User: A tryptophan on one of the target's helices marks a site that also holds several arginines. The target is a zinc finger FPG/IleRS-type domain-containing protein from Gammaproteobacteria, possibly just one domain of it.

Target sequence: MAEWWSLPATVADAIPDSDWALIAKARNAVNKVLEGKKETGIQKSLEAEVVLYADGALASALGKLKDELRFVLITSEARLAPLSEANGAEPTELEGLFLRVDRTSYDKCVRCWHHRADVGAVAEHPELCGRCVENITGAGERRLFA

Starting minibinder, 69 residues: GDPLEAVVLSYVKEDNAQYREPIKEIFRLRRAGKLASDKSALNFELAVEHFKNGRHYSFSIEYRRLVNQ

Predicted complex (target, then binder):
């Protein structure tokens, strides 16, 4: 396959497959909630910023993704928080997972389509987020998990 | 044939024709039972979603992971 720019470096995945099973269930639950959000003006998952509230094995699995959680969920931001902070958060079909969904206010990166606060921060690339600038012009990002 | 494969291939046009063979390849891997882990099944789902939505760079990331496992 011909590539116009370098793909990120890949490393051996340290996350056990049982954790990937939990992550996949969480992804499915998040997608179901996002489908219900289309009437609020959030038409695509990348227009959303999400906070996932979980404890136990589910939180442990999701937490291993760190900053790459958003790539698995295909949202512009994704954060994990303890269930104790879930006051007012929406239940999902996955027991023990609650979700807060907000529409992103950030500009869209035209390359990766994520809405990021740093879009335009590099003047030579006013429509790109910092990650995409690094991937085009530099050593590129390291994707450890997703 | 695989109905999902036909659907995904329907998103191939003149301007993204280079992705036709990679798409066929990930479906061949799936039919061959080579995407049995939960991680690989997830990578496959992400690849399909990205291509259908025109996110070709993100598709390429998932494609590389699928063929290099």
């Amino acid at each position: 396959m011909a590539e116009w720019w370098s793909l990120p470096a890949t490393v051996a995945d340290a996350i056990p497959d049982s954790d990937w099973a939990l992550i996949a269930k969480a992804r499915n639950a998040v997608n179901k909630v996002l489908e219900g959000k289309k009437e609020t003006g959030i038409q695509k998952s990348l227009e959303a910023e999400v906070v996932l509230y979980a404890d136990g094995a589910l939180a442990s699995a999701l937490g291993k993704l760190k900053d790459e959680l958003r790539f698995v969920l295909i949202t512009s931001e994704a954060r994990l928080a303890p269930l104790s902070e879930a006051n007012g958060a929406e239940p999902t079909e996955l027991e023990g997972l609650f979700l807060r969904v907000d529409r992103t206010s950030y500009d869209k990166c035209v390359r990766c389509w994520h809405h990021r606060a740093d879009v335009g921060a590099v003047a030579e690339h006013p429509e790109l987020c910092g990650r995409c600038v690094e991937n085009i012009t530099g050593a590129g990002e390291r994707r450890l998990f997703a | 044939g695989d109905p999902l494969e036909a659907v995904v291939l329907s998103y191939v046009k003149e301007d993204n024709a280079q992705y036709r063979e990679p798409i066929k390849e990930i479906f061949r891997l799936r039919r061959a039972g080579k995407l049995a882990s939960d991680k690989s099944a997830l990578n496959f789902e992400l690849a399909v979603e990205h291509f259908k939505n025109g996110r070709h760079y993100s598709f390429s990331i998932e494609y590389r992971r699928l063929v290099n496992q």

How do the two meet?

Model: The binder's helix 3 lies along target W20, R27 and I74, while helix 4 reaches target L7, R111 and the C-terminus. All structures and binding outcomes here are computational estimates, with no measurement behind them. Each variant is built on and compared with the running best, initially this starting design.

User: What does Y19V do in the binder's helix 2?

Model: It is predicted to be very harmful. Binder Y19 only grazes target M1 and W4, yet with valine the binder has no reliable placement. Such faint contacts hardly explain the loss, so the tyrosine may support the binder's own fold.

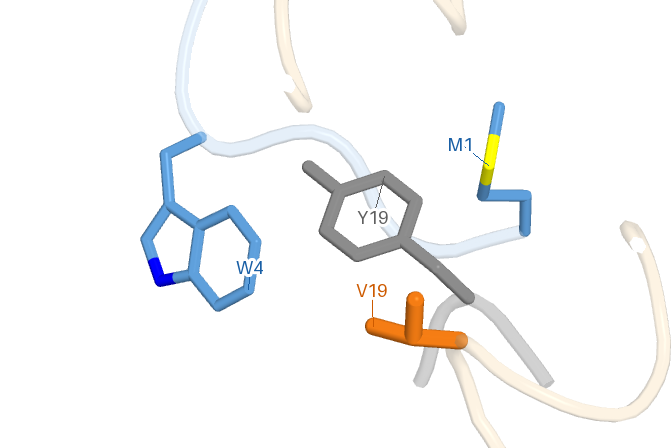
Y19V laid onto the earlier pose, with the old side chain gray, the new one orange, and target M1 and W4 blue. Each close-up shows one of several predicted models, with close polar atoms joined by dashes; the text counts only contacts that most of the models share.

User: And H50E, in helix 3?

Model: The modelled interface deteriorates sharply. Binder H50 rests against target I74, whereas the glutamate variant cannot be docked with confidence. A negative charge may be costly beside that hydrophobic side chain.

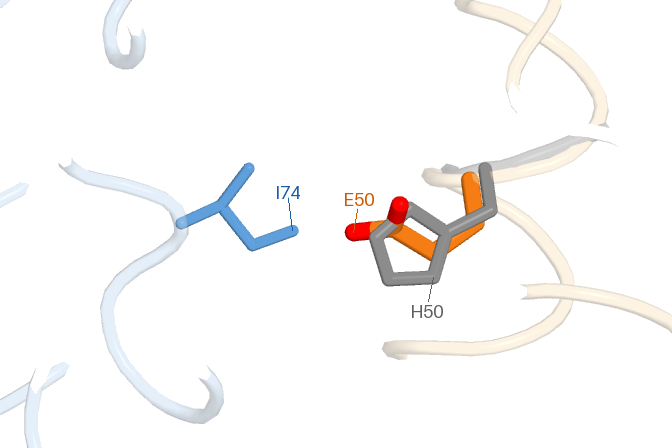
H50E laid onto the earlier pose, beside target I74.

User: How about L46W, one turn earlier?

Model: It scores far below the running best. Binder L46 lies against target R27 and I74, and tryptophan leaves the complex without a dependable arrangement. The larger ring probably overfills the space.

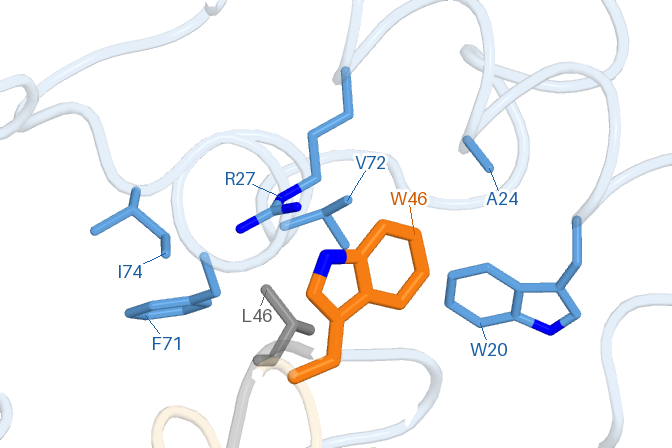
L46W with target W20, R27, F71, V72 and I74.

User: What happens with P22Y in helix 2?

Model: A large loss is predicted. Binder P22 touches target M1, but no convincing binding mode emerges with tyrosine. Replacing a compact, rigid proline could crowd that spot or alter the helix.

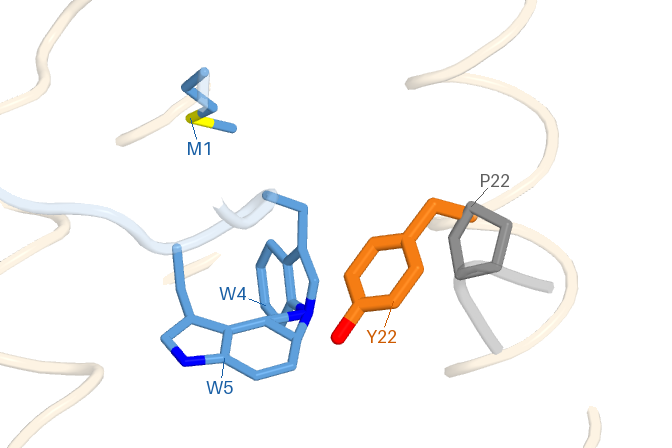
P22Y near target M1, W4 and W5.

User: What about Y57D in helix 4?

Model: This is predicted to be helpful and becomes the running best. Binder Y57 contacts target L7, P8 and R111 and hydrogen-bonds to N135. Aspartate keeps only R111 as a partner, but now forms a salt bridge with it.

The binder shifts, bringing its R65 against target R143, while its K39, L42 and I61 lose contact with target D13, R27 and P8, respectively. Pairing with the arginine's positive charge appears to outweigh the lost packing.

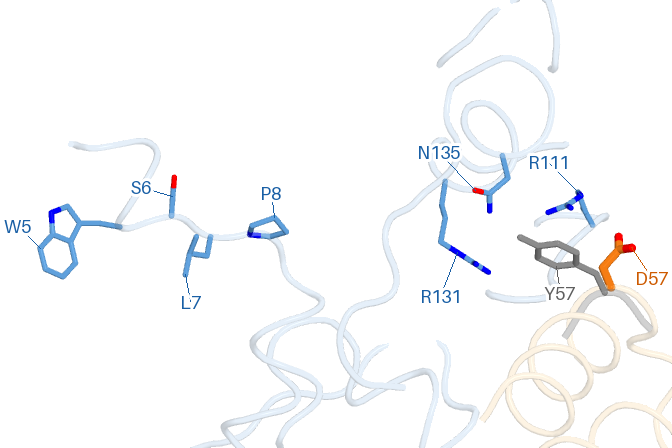
Y57D with target L7, P8, R111, R131 and N135.

User: How does R55G fare, in the loop between helices 3 and 4?

Model: The modelled interface improves, so R55G is carried forward with Y57D. Binder R55 leans on target L46 and W113, while glycine has no lasting contact. The binder repositions: its H50 now meets target F71 and hydrogen-bonds to that backbone, and its K39 forms a salt bridge with target D13.

Binder D38 also leaves target D17, giving up a backbone hydrogen bond but separating two negative charges. A smaller, more flexible loop residue may let helix 3 settle more favorably.

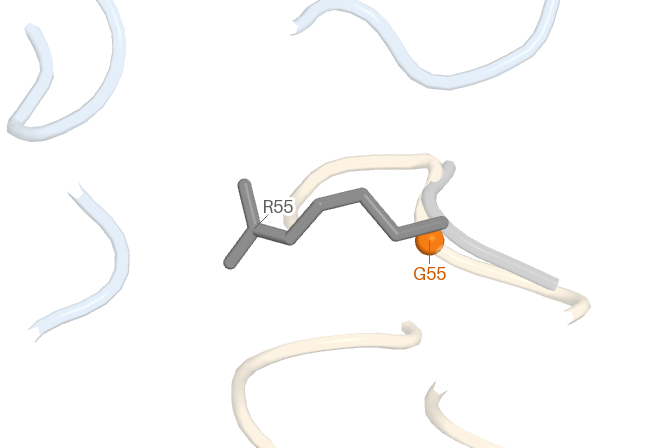
R55G, with the old binder laid onto the new pose.

User: What is the effect of E49W in helix 3?

Model: The variant is expected to be a much weaker binder. Binder E49 now only brushes target R27 and I74. Tryptophan rests on I74, but the binder moves, losing its K39 salt bridge, its H50 hydrogen bond and its N53 contact with target I74. New contacts with target A21 and W5 apparently cannot compensate.

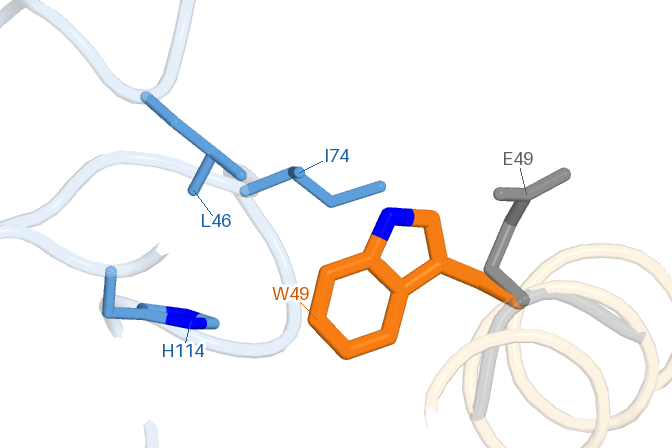
E49W near target L46, I74 and H114, with the old binder laid onto the new pose.

User: And G54L, in the loop after helix 3?

Model: That brings a large predicted loss. Binder G54 makes only glancing contact with target R111, C112 and W113, and leucine leaves the docking uncertain. There may be little room for a side chain here.

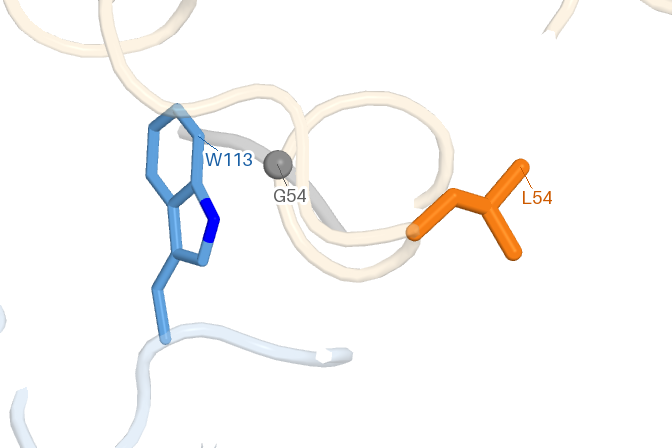
G54L laid onto the earlier pose, beside target W113.

User: What does L46W do with Y57D+R55G in place?

Model: It again scores far below the running best. Binder L46 now sits against target R27 and V72, and tryptophan still yields no trustworthy complex. The same result in both backgrounds suggests a size limit.

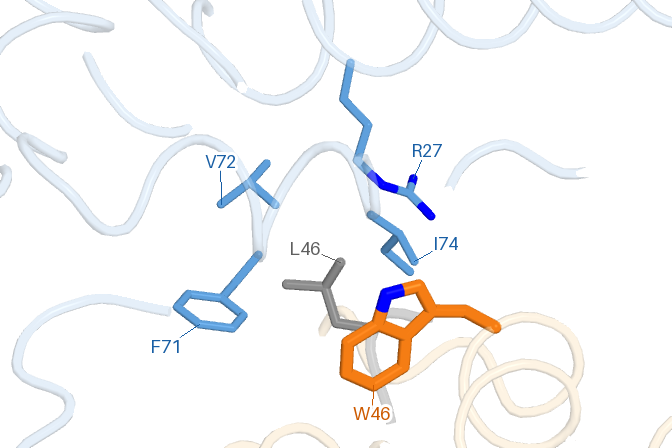
L46W laid onto the earlier pose, with target R27, F71, V72 and I74.

User: How about G54Y in the loop?

Model: It is predicted to be strongly harmful. Glycine's light contact with target R111 through W113 gives way to an unsettled placement. An aromatic ring could in principle stack against target W113, but the loop seems unable to accommodate one.

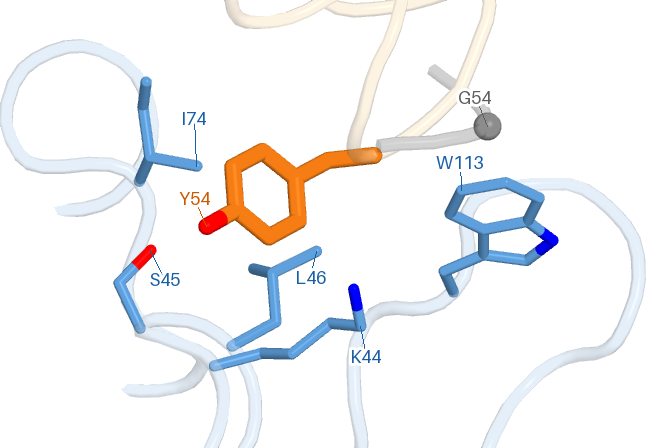
G54Y with target K44, L46, I74 and W113.

User: And G54D at the same position?

Model: The modelled interface deteriorates badly. Although glycine lies near target R111, a potential partner for aspartate, the variant finds no reliable fit. With aliphatic, aromatic and acidic replacements all disfavored, the loop probably needs glycine's small size or unusual backbone angles.

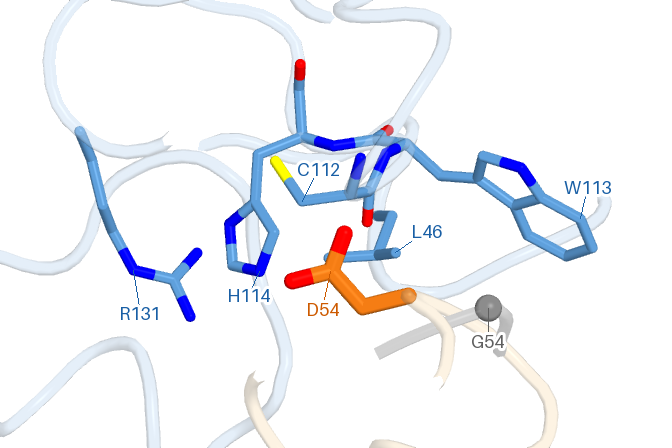
G54D laid onto the earlier pose, near target C112, W113 and R131.

User: What comes of D38A, early in helix 3?

Model: A predicted gain, making Y57D+R55G+D38A the running best. Binder D38 has no consistent partner in the preceding design. Alanine nestles against target W20 and A21, and its backbone hydrogen-bonds to target D17. Binder K39 also gains a backbone hydrogen bond to D17, while losing its salt bridge with target D13. Removing the negative charge plausibly lets this end of the helix approach an acidic patch.

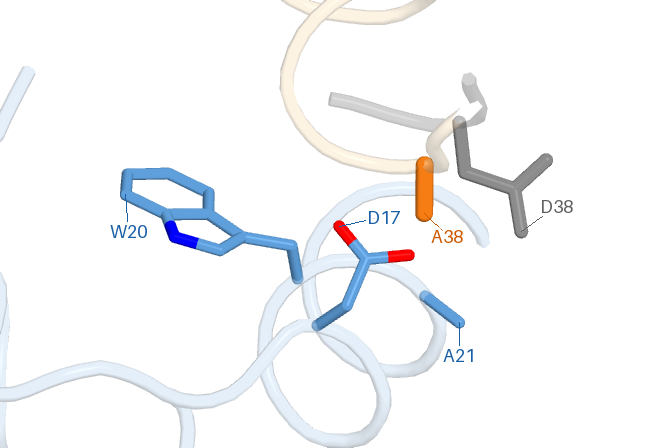
D38A with target D17, W20 and A21.

User: How does H50V fare, further along that helix?

Model: It scores far below the running best. Binder H50 touches target F71 and I74 and hydrogen-bonds to the F71 backbone. Valine's side chain cannot make that bond, which may be one reason the binder's position becomes uncertain.

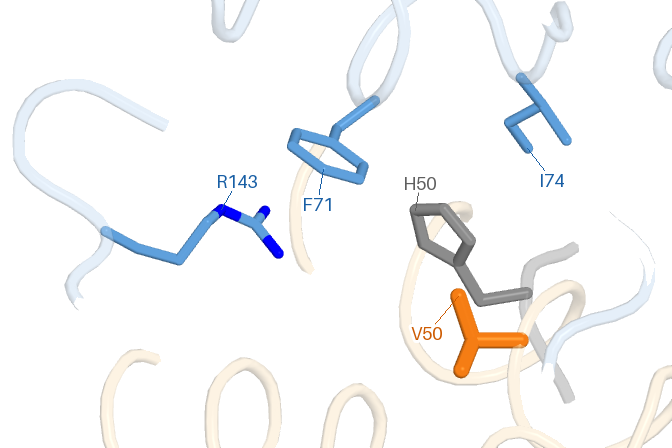
H50V with target F71, I74 and R143.

User: What about H50Y?

Model: A much weaker binder is expected. Tyrosine keeps the hydrogen bond to target F71 and the contacts with F71 and I74, so local contacts don't explain it. Despite some added packing elsewhere, binder S58 loses its hydrogen bond to target R131, and binder D57 and I61 lose packing with target N135 and E141. The larger ring may disturb how helix 4 sits.

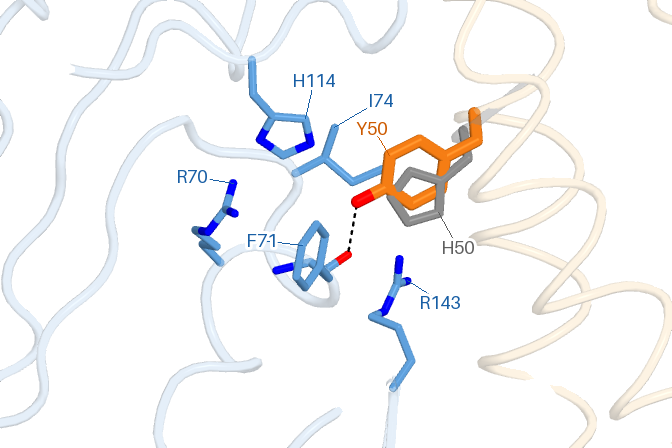
H50Y with target R70, F71, I74, H114 and R143.

User: And N53V, at the end of helix 3?

Model: The predicted loss is large. Binder N53 skims target K44, L46, I74, C112 and W113. Valine settles against I74, but the binder shifts and its R65 loses a hydrogen bond to the backbone of target R143. Extra contacts with target I74 and W4 seem a poor exchange for the earlier alignment.

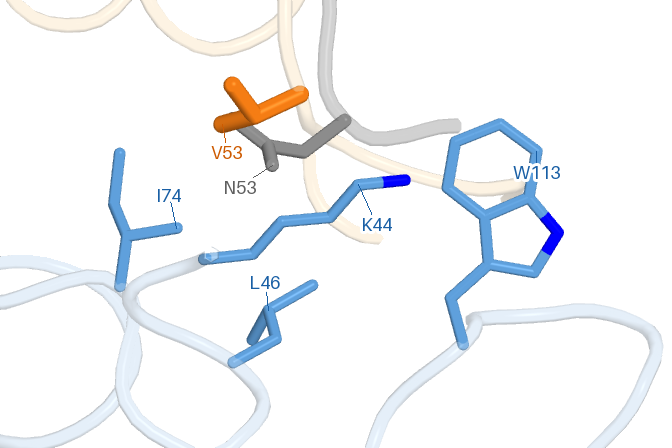
N53V with target K44, L46, I74 and W113.

User: What does H50I do?

Model: It is predicted to be very harmful. Histidine's hold on target F71 and I74 is replaced by no well-defined complex. As with valine, a branched hydrophobic side chain seems unable to stand in for a flat, polar ring.

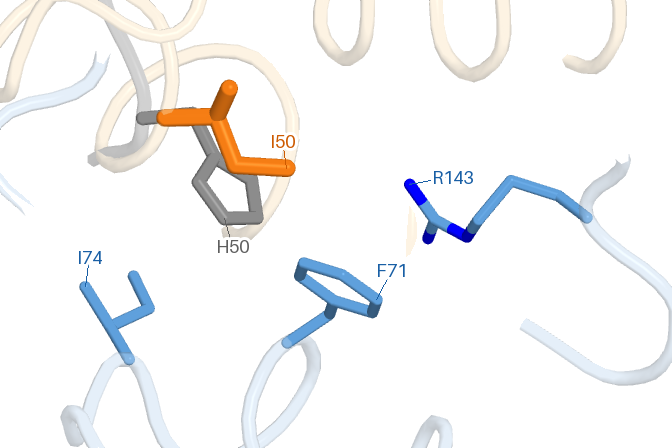
H50I with target F71, I74 and R143.

User: How about the charge reversal E49R in helix 3?

Model: The modelled interface deteriorates greatly. Binder E49 has only marginal contact with target R27 and I74. Arginine reaches I74 but brings a positive charge close to R27. Repulsion may contribute, though uncharged tryptophan also fares poorly here, so bulk could be the shared problem.

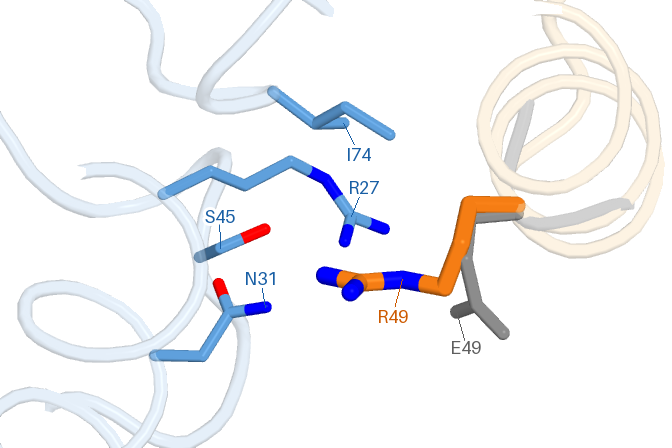
E49R with target R27, N31, S45 and I74.

User: What happens with I61W in helix 4?

Model: It is predicted to be harmless, scoring about level with the running best, and is not carried forward. Binder I61 lies against target E141 and R143. Tryptophan keeps both and adds target L7 and R142. There appears to be room here, but filling it brings no clear benefit.

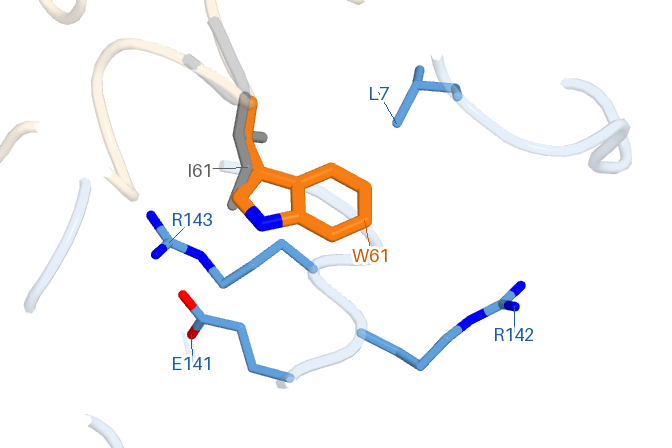
I61W with target L7, E141, R142 and R143.

User: And K39R, in helix 3?

Model: It scores far below the running best. Binder K39 rests on target W20 and hydrogen-bonds through its backbone to target D17. Arginine keeps both, adding a salt bridge with target D13 and a hydrogen bond to the backbone of target A12.

However, the binder shifts. Although its G55 and D57 gain backbone hydrogen bonds, its H50 loses packing with target F71, and its S58 loses hydrogen bonds to target R131 and R143. These distant losses may outweigh the gains.

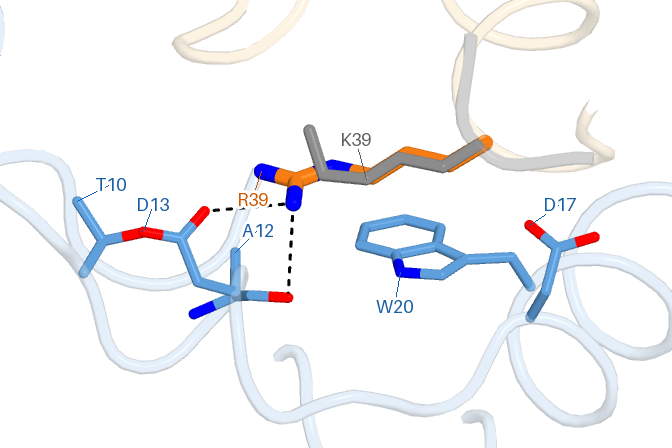
K39R with target T10, A12, D13, D17 and W20.

User: Which design ranks highest overall?

Model: The one carrying D38A+R55G+Y57D. It scores far above the start, and its interface is predicted with confidence.

Its sequence: GDPLEAVVLSYVKEDNAQYREPIKEIFRLRRAGKLASAKSALNFELAVEHFKNGGHDSFSIEYRRLVNQ

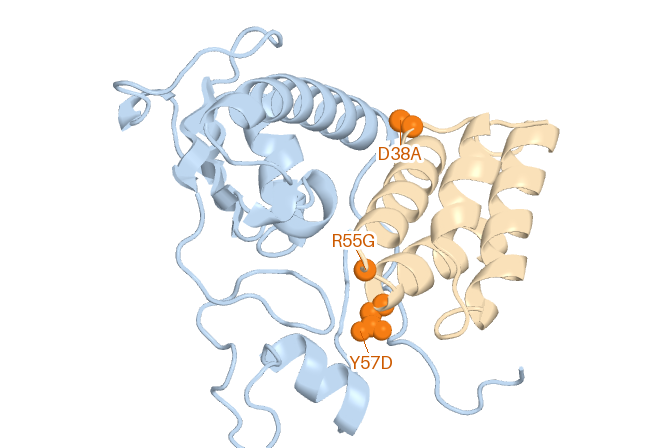
The whole final complex, with the target pale blue, the binder pale orange, and side chains that differ from the start as orange spheres.

User: What does this target want from a binder?

Model: Along helix 3, the predictions favor a small, neutral A38 against target W20 and A21, with the backbone of binder A38 and K39 bonding to target D17. Binder K39 and L42 also cover target W20. An acidic binder E45 pairs with target R27, and a medium-sized hydrophobic binder L46 fits against target R27 and V72. At binder position 50, histidine's compact, hydrogen-bonding ring suits target F71 and I74 better than any replacement tried. In the following loop, glycine is favored at both 54 and 55.

On helix 4, the predictions favor polar partners for the target's arginines: binder D57 pairs with target R111, and binder S58 hydrogen-bonds to target R131 and R143. Binder R65 bonds to the backbone of target R143 and A146, while binder I61 and R64 supply packing.

They argue against extra bulk at binder positions 46, 49 and 54, against arginine at 39 or valine at 53, and against Y19V or P22Y in helix 2. Added contact at one position seems worthwhile only if both binding helices remain well seated.